Researcher: The target is S-protein homolog 13 (SPH13) from Arabidopsis thaliana.

Target sequence: GRLELKNEISGVASVRKAKLAVRCWSNEDDLGWNMLKPKQSRIWKFTTMNMWPFQKTEFRCQFRSGFGTTNEDVVTVFSVKDGFRKQCGVGGDECFWVAKRDGFYLRRIVKDGGGDSRKKYVDVLKSKWVWKW

Starting nanobody sequence: QVQLQESGGGLVQAGGSLRLSCAASGFTFDDYAMGWYRQAPGKEREFVASIAMFGSTQYADSVKGRFTISRDNAKNTVYLQMNSLKPEDTAVYYCARYEFDSTDMTYDYWGQGTQVTVSS

Predicted structure:
């Protein structure tokens, strides 16, 4: 499986204002707070097969930006549960999340109806930034 | 040099209104969230209201429905409209600039303050 979080926050005069603070963890690892600069990604590659401990893999994150936080304090960004994996699009083994100026989006991979092998995607808003300060 | 200068304070009877202004200079105003804080004699400085770069607002429970924060980016100014004033609102009111630092917003510059006195 593959999980990507990308910072696409733009439209501000200062790069400092477009930073995204991210804290993510799984059942075994807490990666702490990390700053993503504009256009930076954080990528996890992992196995979702019957290997201990990956057969129960779930990633949860907290997000903070200069515009606020997500509506829910903790967001599940990947889970091996079938209901979750289908949300990420075709195959369900790769999930892609994008932070934009106005909020946090799930990027679903969809196919062109003409049988074109080129991937297309749609960004689905999951949470506007919520100002809490 | 960053400067924040408050004005509009004064003496007012309970039930009255005041409008505070905070003129900002020395930085790109549009890129910063701004806030109002107050400090009564013998008490800790407390949050009153804040406004984000896009205009989203937050208020302390004690002032919700009575106070309105706003900003005019063309004039580099943040305002606090205070209605239905109570003696408990008596304090020195401070303007503050917010800065995003790793995991939270912090306040890196404060004004000198303006006195608001509400008589009963």
């Amino acid at each position: 499986g593959r999980l990507e979080l990308k910072n696409e926050i733009s439209g501000v005069a200062s790069v400092r204002k477009a930073k995204l603070a991210v804290r993510c963890w799984s059942n075994e690892d807490d990666l702490g707070w990390n700053m993503l600069k504009p256009k930076q990604s954080r990528i996890w590659k992992f196995t979702t097969m019957n290997m201990w401990p990956f057969q129960k893999t779930e990633f949860r994150c907290q997000f903070r930006s200069g515009f606020g936080t997500t509506n829910e304090d903790v967001v599940t960004v990947f889970s091996v549960k079938d209901g979750f994996r289908k949300q990420c699009g075709v195959g369900g083994d790769e999930c892609f999340w994008v932070a934009k100026r106005d909020g946090f989006y799930l990027r679903r991979i969809v196919k062109d109806g003409g049988g074109d092998s080129r991937k297309k995607y749609v960004d689905v808003l999951k949470s506007k930034w919520v100002w809490k300060w | 040099q960053v400067q924040l200068q408050e004005s509009g304070g004064g003496l007012v009877q309970a039930g009255g209104s005041l409008r505070l202004s905070c003129a900002a200079s020395g930085f790109t105003f549009d890129d910063y969230a701004m806030g109002w804080y107050r400090q009564a004699p013998g008490k800790e400085r407390e949050f009153v209201a804040s406004i984000a770069m896009f205009g989203s607002t937050q208020y302390a429970d004690s002032v919700k429905g009575r106070f309105t924060i706003s900003r005019d980016n063309a004039k580099n100014t943040v305002y606090l409209q205070m209605n239905s004033l109570k003696p408990e609102d008596t304090a020195v009111y401070y303007c503050a600039r917010y800065e995003f630092d790793s995991t939270d917003m912090t306040y890196d510059y404060w004004g000198q303050g303006t006195q608001v006195t509400v008589s009963s």

Modeller: Every structure here is modelled, so each effect on binding is a prediction rather than a measurement.

Researcher: What do A52T in the binder's CDR2 and D104W in its CDR3 do together?

Modeller: They make a much poorer predicted binder, so the start remains the reference. There, A52 rests against target W131 and D104 hydrogen-bonds to target W133. The mutant cannot be placed reliably. A branched threonine may crowd W131, or replacing the small polar aspartate may be the problem.

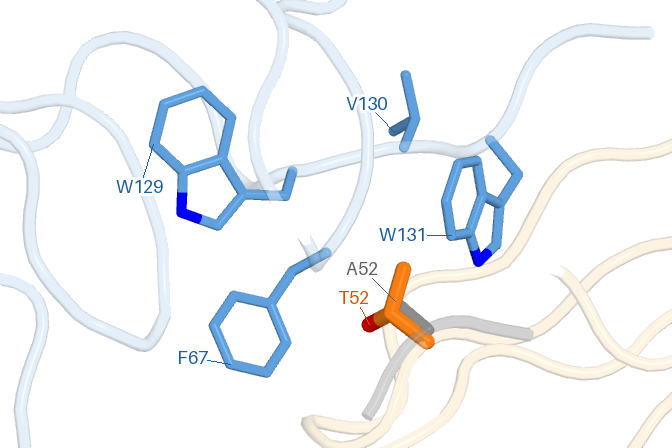
A52T near target F67, W129, V130 and W131, with the old binder overlaid on the new pose, the old side chain gray, the new one orange and target residues blue. Throughout, dashed lines are the polar contacts of just the one model drawn; the text follows the consensus of the predictions, so the two can differ.

Researcher: What about A52S with M105W?

Modeller: Predicted binding is stronger, and this becomes the reference. Serine, still small, keeps alanine's contact with target W131. M105 lay against target G66, W131 and W133, whereas W105 meets R64 and W133, plausible partners for a broad aromatic ring. Elsewhere, binder D31 gains target R16 and binder F54 gains target V12, while binder F100 loses target K19. Neither substitution can take the credit alone.

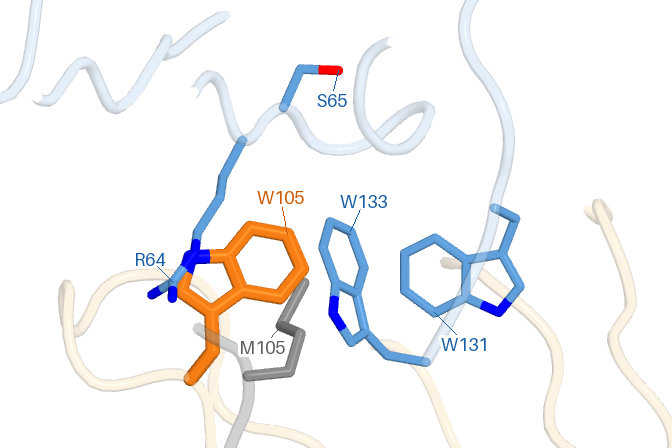
M105W in overlay, with target R64, S65, W131 and W133.

Researcher: How does S50M with Y98I fare?

Modeller: The calculation strongly disfavors it, and it is dropped. In the reference, S50 hydrogen-bonds to target W131 and the backbone of W133, and Y98 lies against both tryptophans. No dependable pose emerges for the mutant. Methionine lacks serine's hydroxyl and needs more room, a likely cost, though isoleucine may contribute.

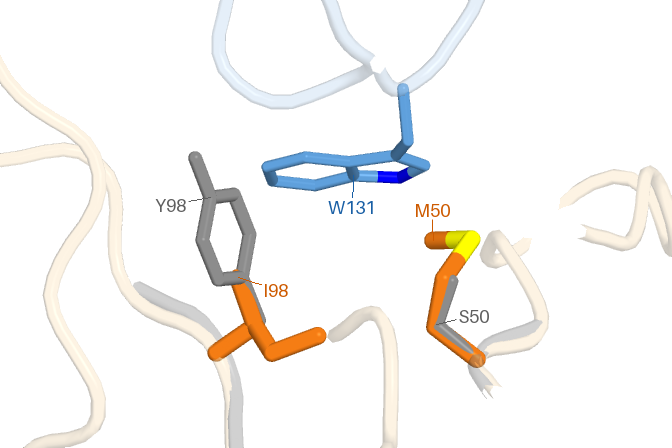
Y98I and S50M in overlay, with target W131.

Researcher: And D31K in CDR1, with W105M?

Modeller: Predicted binding is far weaker, so the reference stands. D31 hydrogen-bonds to target S14 and, through backbone, to R16, while W105 touches target R64 and W133. The mutant's placement is uncertain, but lysine could be repelled by R16, and methionine gives up the ring.

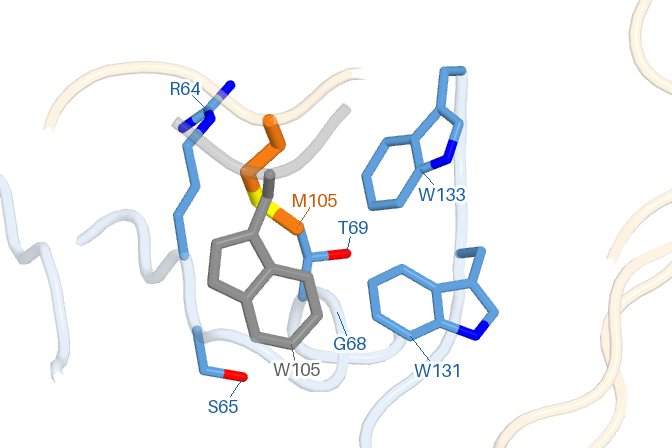
W105M in overlay, with target R64, S65, G68, T69, W131 and W133.

Researcher: Suppose W105M comes with E99M instead.

Modeller: That pair is predicted to be very harmful and is not kept. E99 forms a salt bridge with target R16, which neutral methionine cannot make. There is no trustworthy pose, and that loss cannot be separated from the loss of the tryptophan.

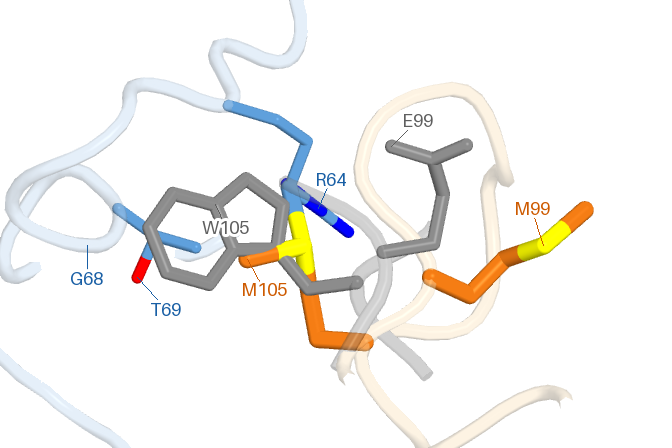
W105M and E99M in overlay, with target R64, G68 and T69.

Researcher: What happens with S52D and W105M?

Modeller: This is a much poorer predicted binder, with no convincing pose, and it is set aside. Aspartate would put a charge where S52 touches the ring of target W131. All three mutants containing W105M fare badly, which suggests that the tryptophan matters, but each carries a second substitution, and the start does find a pose with methionine.

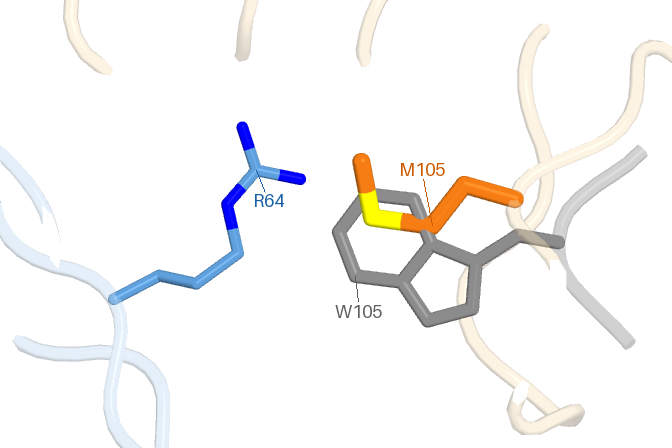
W105M in overlay, with target R64.

Researcher: How about Q58Y with Y98L?

Modeller: The calculation favors this mutant, which becomes the reference. Q58 only grazed target W131 and K132, whereas Y58 lies against both and W133 too. L98 keeps tyrosine's contacts with the two tryptophans. Binder F47 and D104 also gain contacts with target W133, and binder F100 regains target K19, though W105 loses target R64. The added aromatic surface at 58 may explain the gain, but the substitutions come together.

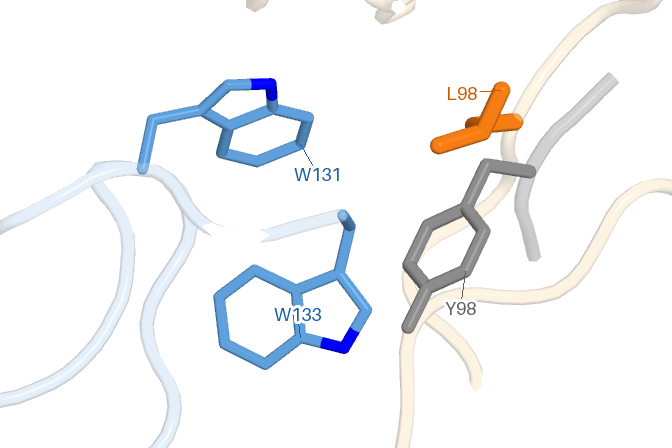
Y98L beside target W131 and W133.

Researcher: What does M53Y do alone?

Modeller: It is predicted to be harmless but no real help, so methionine stays. Both side chains touch target K17 and G66, and tyrosine adds a hydrogen bond to the G66 backbone. Binder T103 gains target A21, N34 and M35, but L98 loses both target tryptophans and binder D104 loses its bond to W133. The gains and losses may cancel.

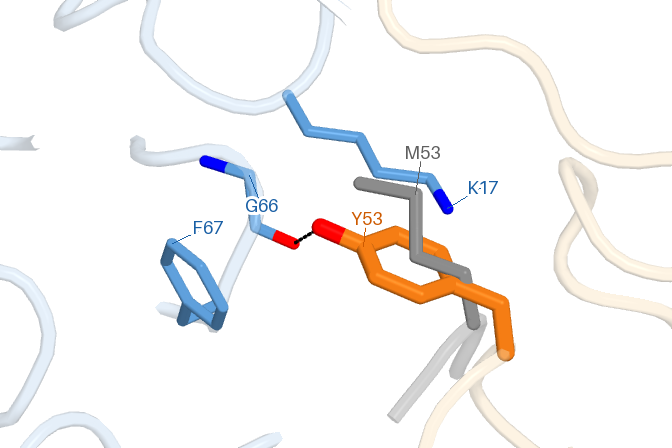
M53Y beside target K17, G66 and F67.

Researcher: And S50A with L98Y?

Modeller: Predicted binding is much weaker, and neither is carried forward. The mutant has no reliable pose. Alanine cannot make serine's hydrogen bonds to target W131 and W133, the residues L98 also touches. Earlier references accommodate Y98, so I suspect the missing hydroxyl, although Y98 might fit less well now that Y58 is present.

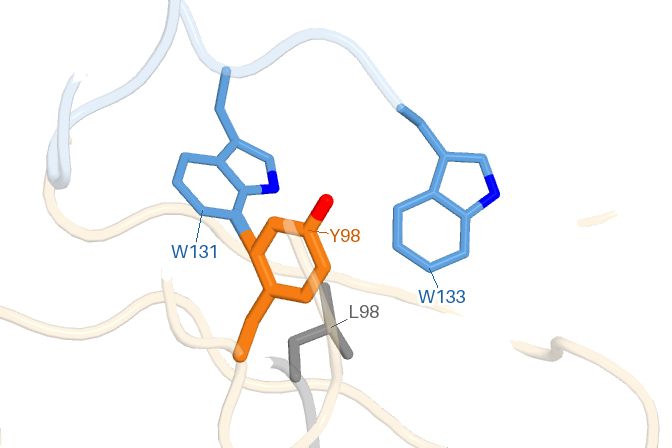
L98Y beside target W131 and W133.

Researcher: What is the effect of Y32Q in CDR1?

Modeller: Predicted binding is about the same, and the reference keeps tyrosine. Either residue only brushes target R16, so this side chain seems to contribute little. The hydrogen bond from binder D104 to target W133 disappears without evident cost.

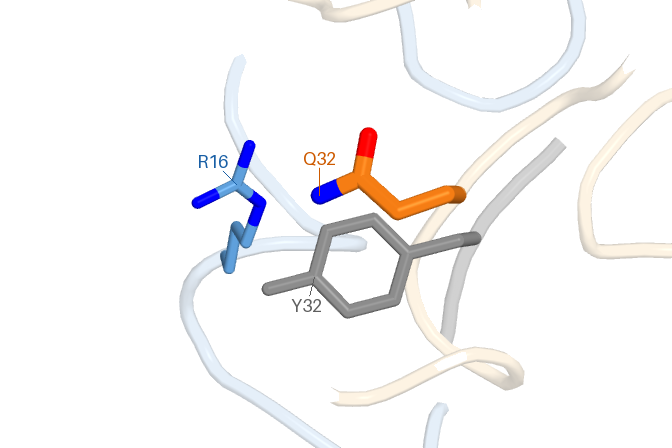
Y32Q beside target R16.

Researcher: How does M53W compare?

Modeller: It is a better predicted binder and becomes the reference. Methionine touched target K17 and G66. Tryptophan keeps K17, hydrogen-bonds to the G66 backbone and reaches target V12 and F67. Tyrosine makes that hydrogen bond too, so the advantage probably comes from the larger ring reaching those hydrophobic residues without costing contacts elsewhere.

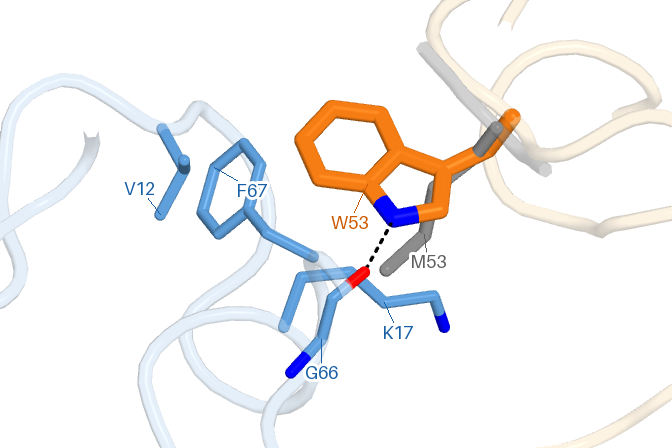
M53W beside target V12, K17, G66 and F67.

Researcher: What about S52F with F100E?

Modeller: The pair is heavily disfavored by the calculation and is discarded. S52 sits against target W131, where phenylalanine may be too bulky. F100 spreads over target K19, R64, S65 and G66, and glutamate may not replace that packing despite the positive charges nearby. Without a credible pose, both explanations are tentative.

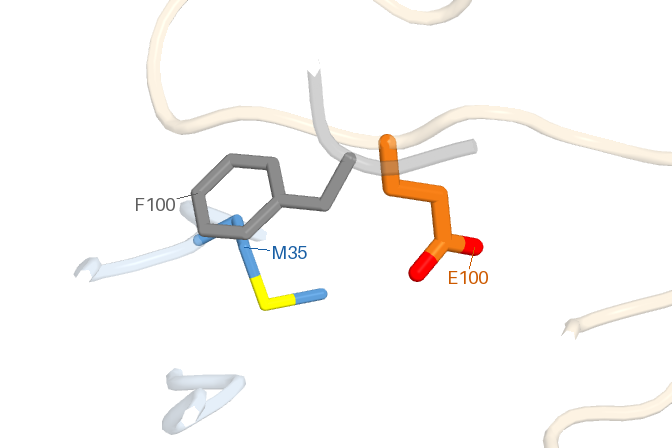
F100E in overlay, with target M35.

Researcher: And Y58E alone?

Modeller: It is predicted to be very harmful, so tyrosine stays. In the reference, Y58 rests on target K132 and W133, while glutamate touches W131 and K132 and misses W133. Binder S50, D31 and T103 lose hydrogen bonds to target W133, K17 and R64, respectively. New bonds from binder Y37 to W133 and from D31 to target R16 apparently do not compensate. This single substitution suggests that a ring at 58 helps seat the wider interface.

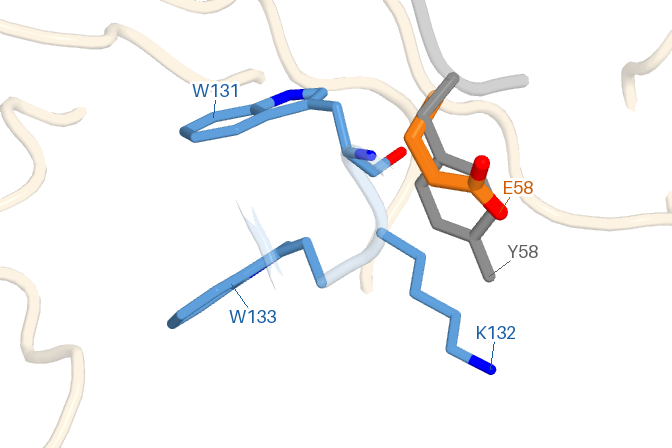
Y58E beside target W131, K132 and W133.

Researcher: What do S50L and Y58M give?

Modeller: A far poorer predicted binder that cannot be positioned with confidence, so the reference is unchanged. Leucine removes the hydroxyl that bonds to target W131 and W133, and methionine removes the ring against target K132 and W133. Either loss could be responsible.

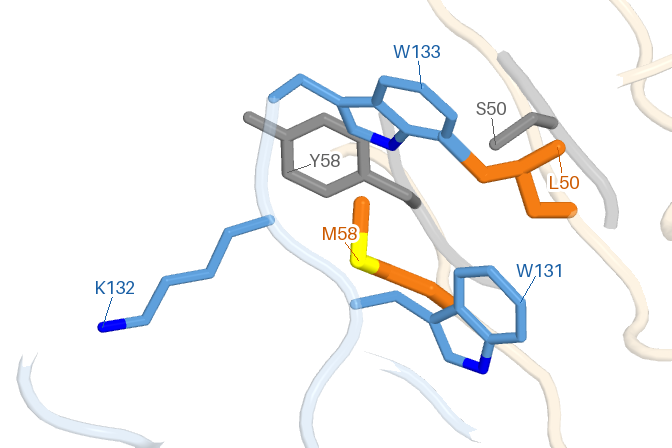
Y58M and S50L in overlay, with target W131, K132 and W133.

Researcher: Which design is best overall?

Modeller: The one carrying A52S, M53W, Q58Y, Y98L and M105W. Its predicted binding is far stronger than the start's, and the modelled interface is moderately confident.

Final sequence: QVQLQESGGGLVQAGGSLRLSCAASGFTFDDYAMGWYRQAPGKEREFVASISWFGSTYYADSVKGRFTISRDNAKNTVYLQMNSLKPEDTAVYYCARLEFDSTDWTYDYWGQGTQVTVSS

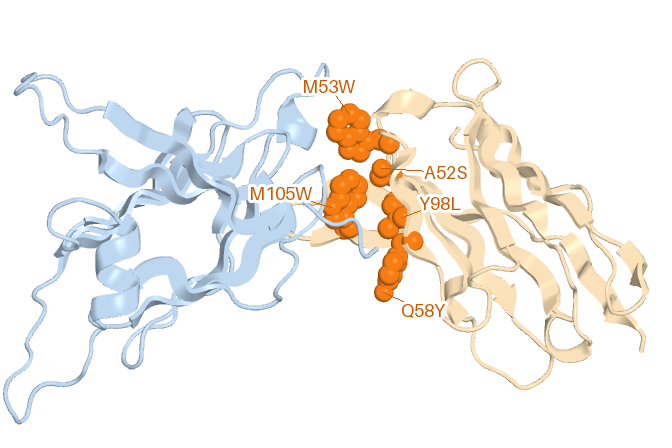
The whole final complex, with the target pale blue, the binder pale orange and side chains that differ from the start as orange spheres.

Researcher: So what does this target want from a binder?

Modeller: The predictions favor surrounding target W131 and W133 with a hydrogen-bonding serine at binder position 50, a small residue at 52, an aromatic ring at 58 and a hydrophobic side chain such as leucine at 98. They also favor tryptophan at 53, reaching target V12 and F67, and at 105, where it finally touches target K17, G66 and both tryptophans. Binder E99 pairs with target R16, and binder F100 covers target K19 and R64 through G66.

The evidence is cleanest at 53 and 58, where substitutions appear alone, and glutamate at 58 is clearly disfavored. The paired mutants argue, less directly, against replacing S50, putting bulk or charge at 52, reversing the charge at 31, or giving up the acids at 99 and 104 or the rings at 100 and 105.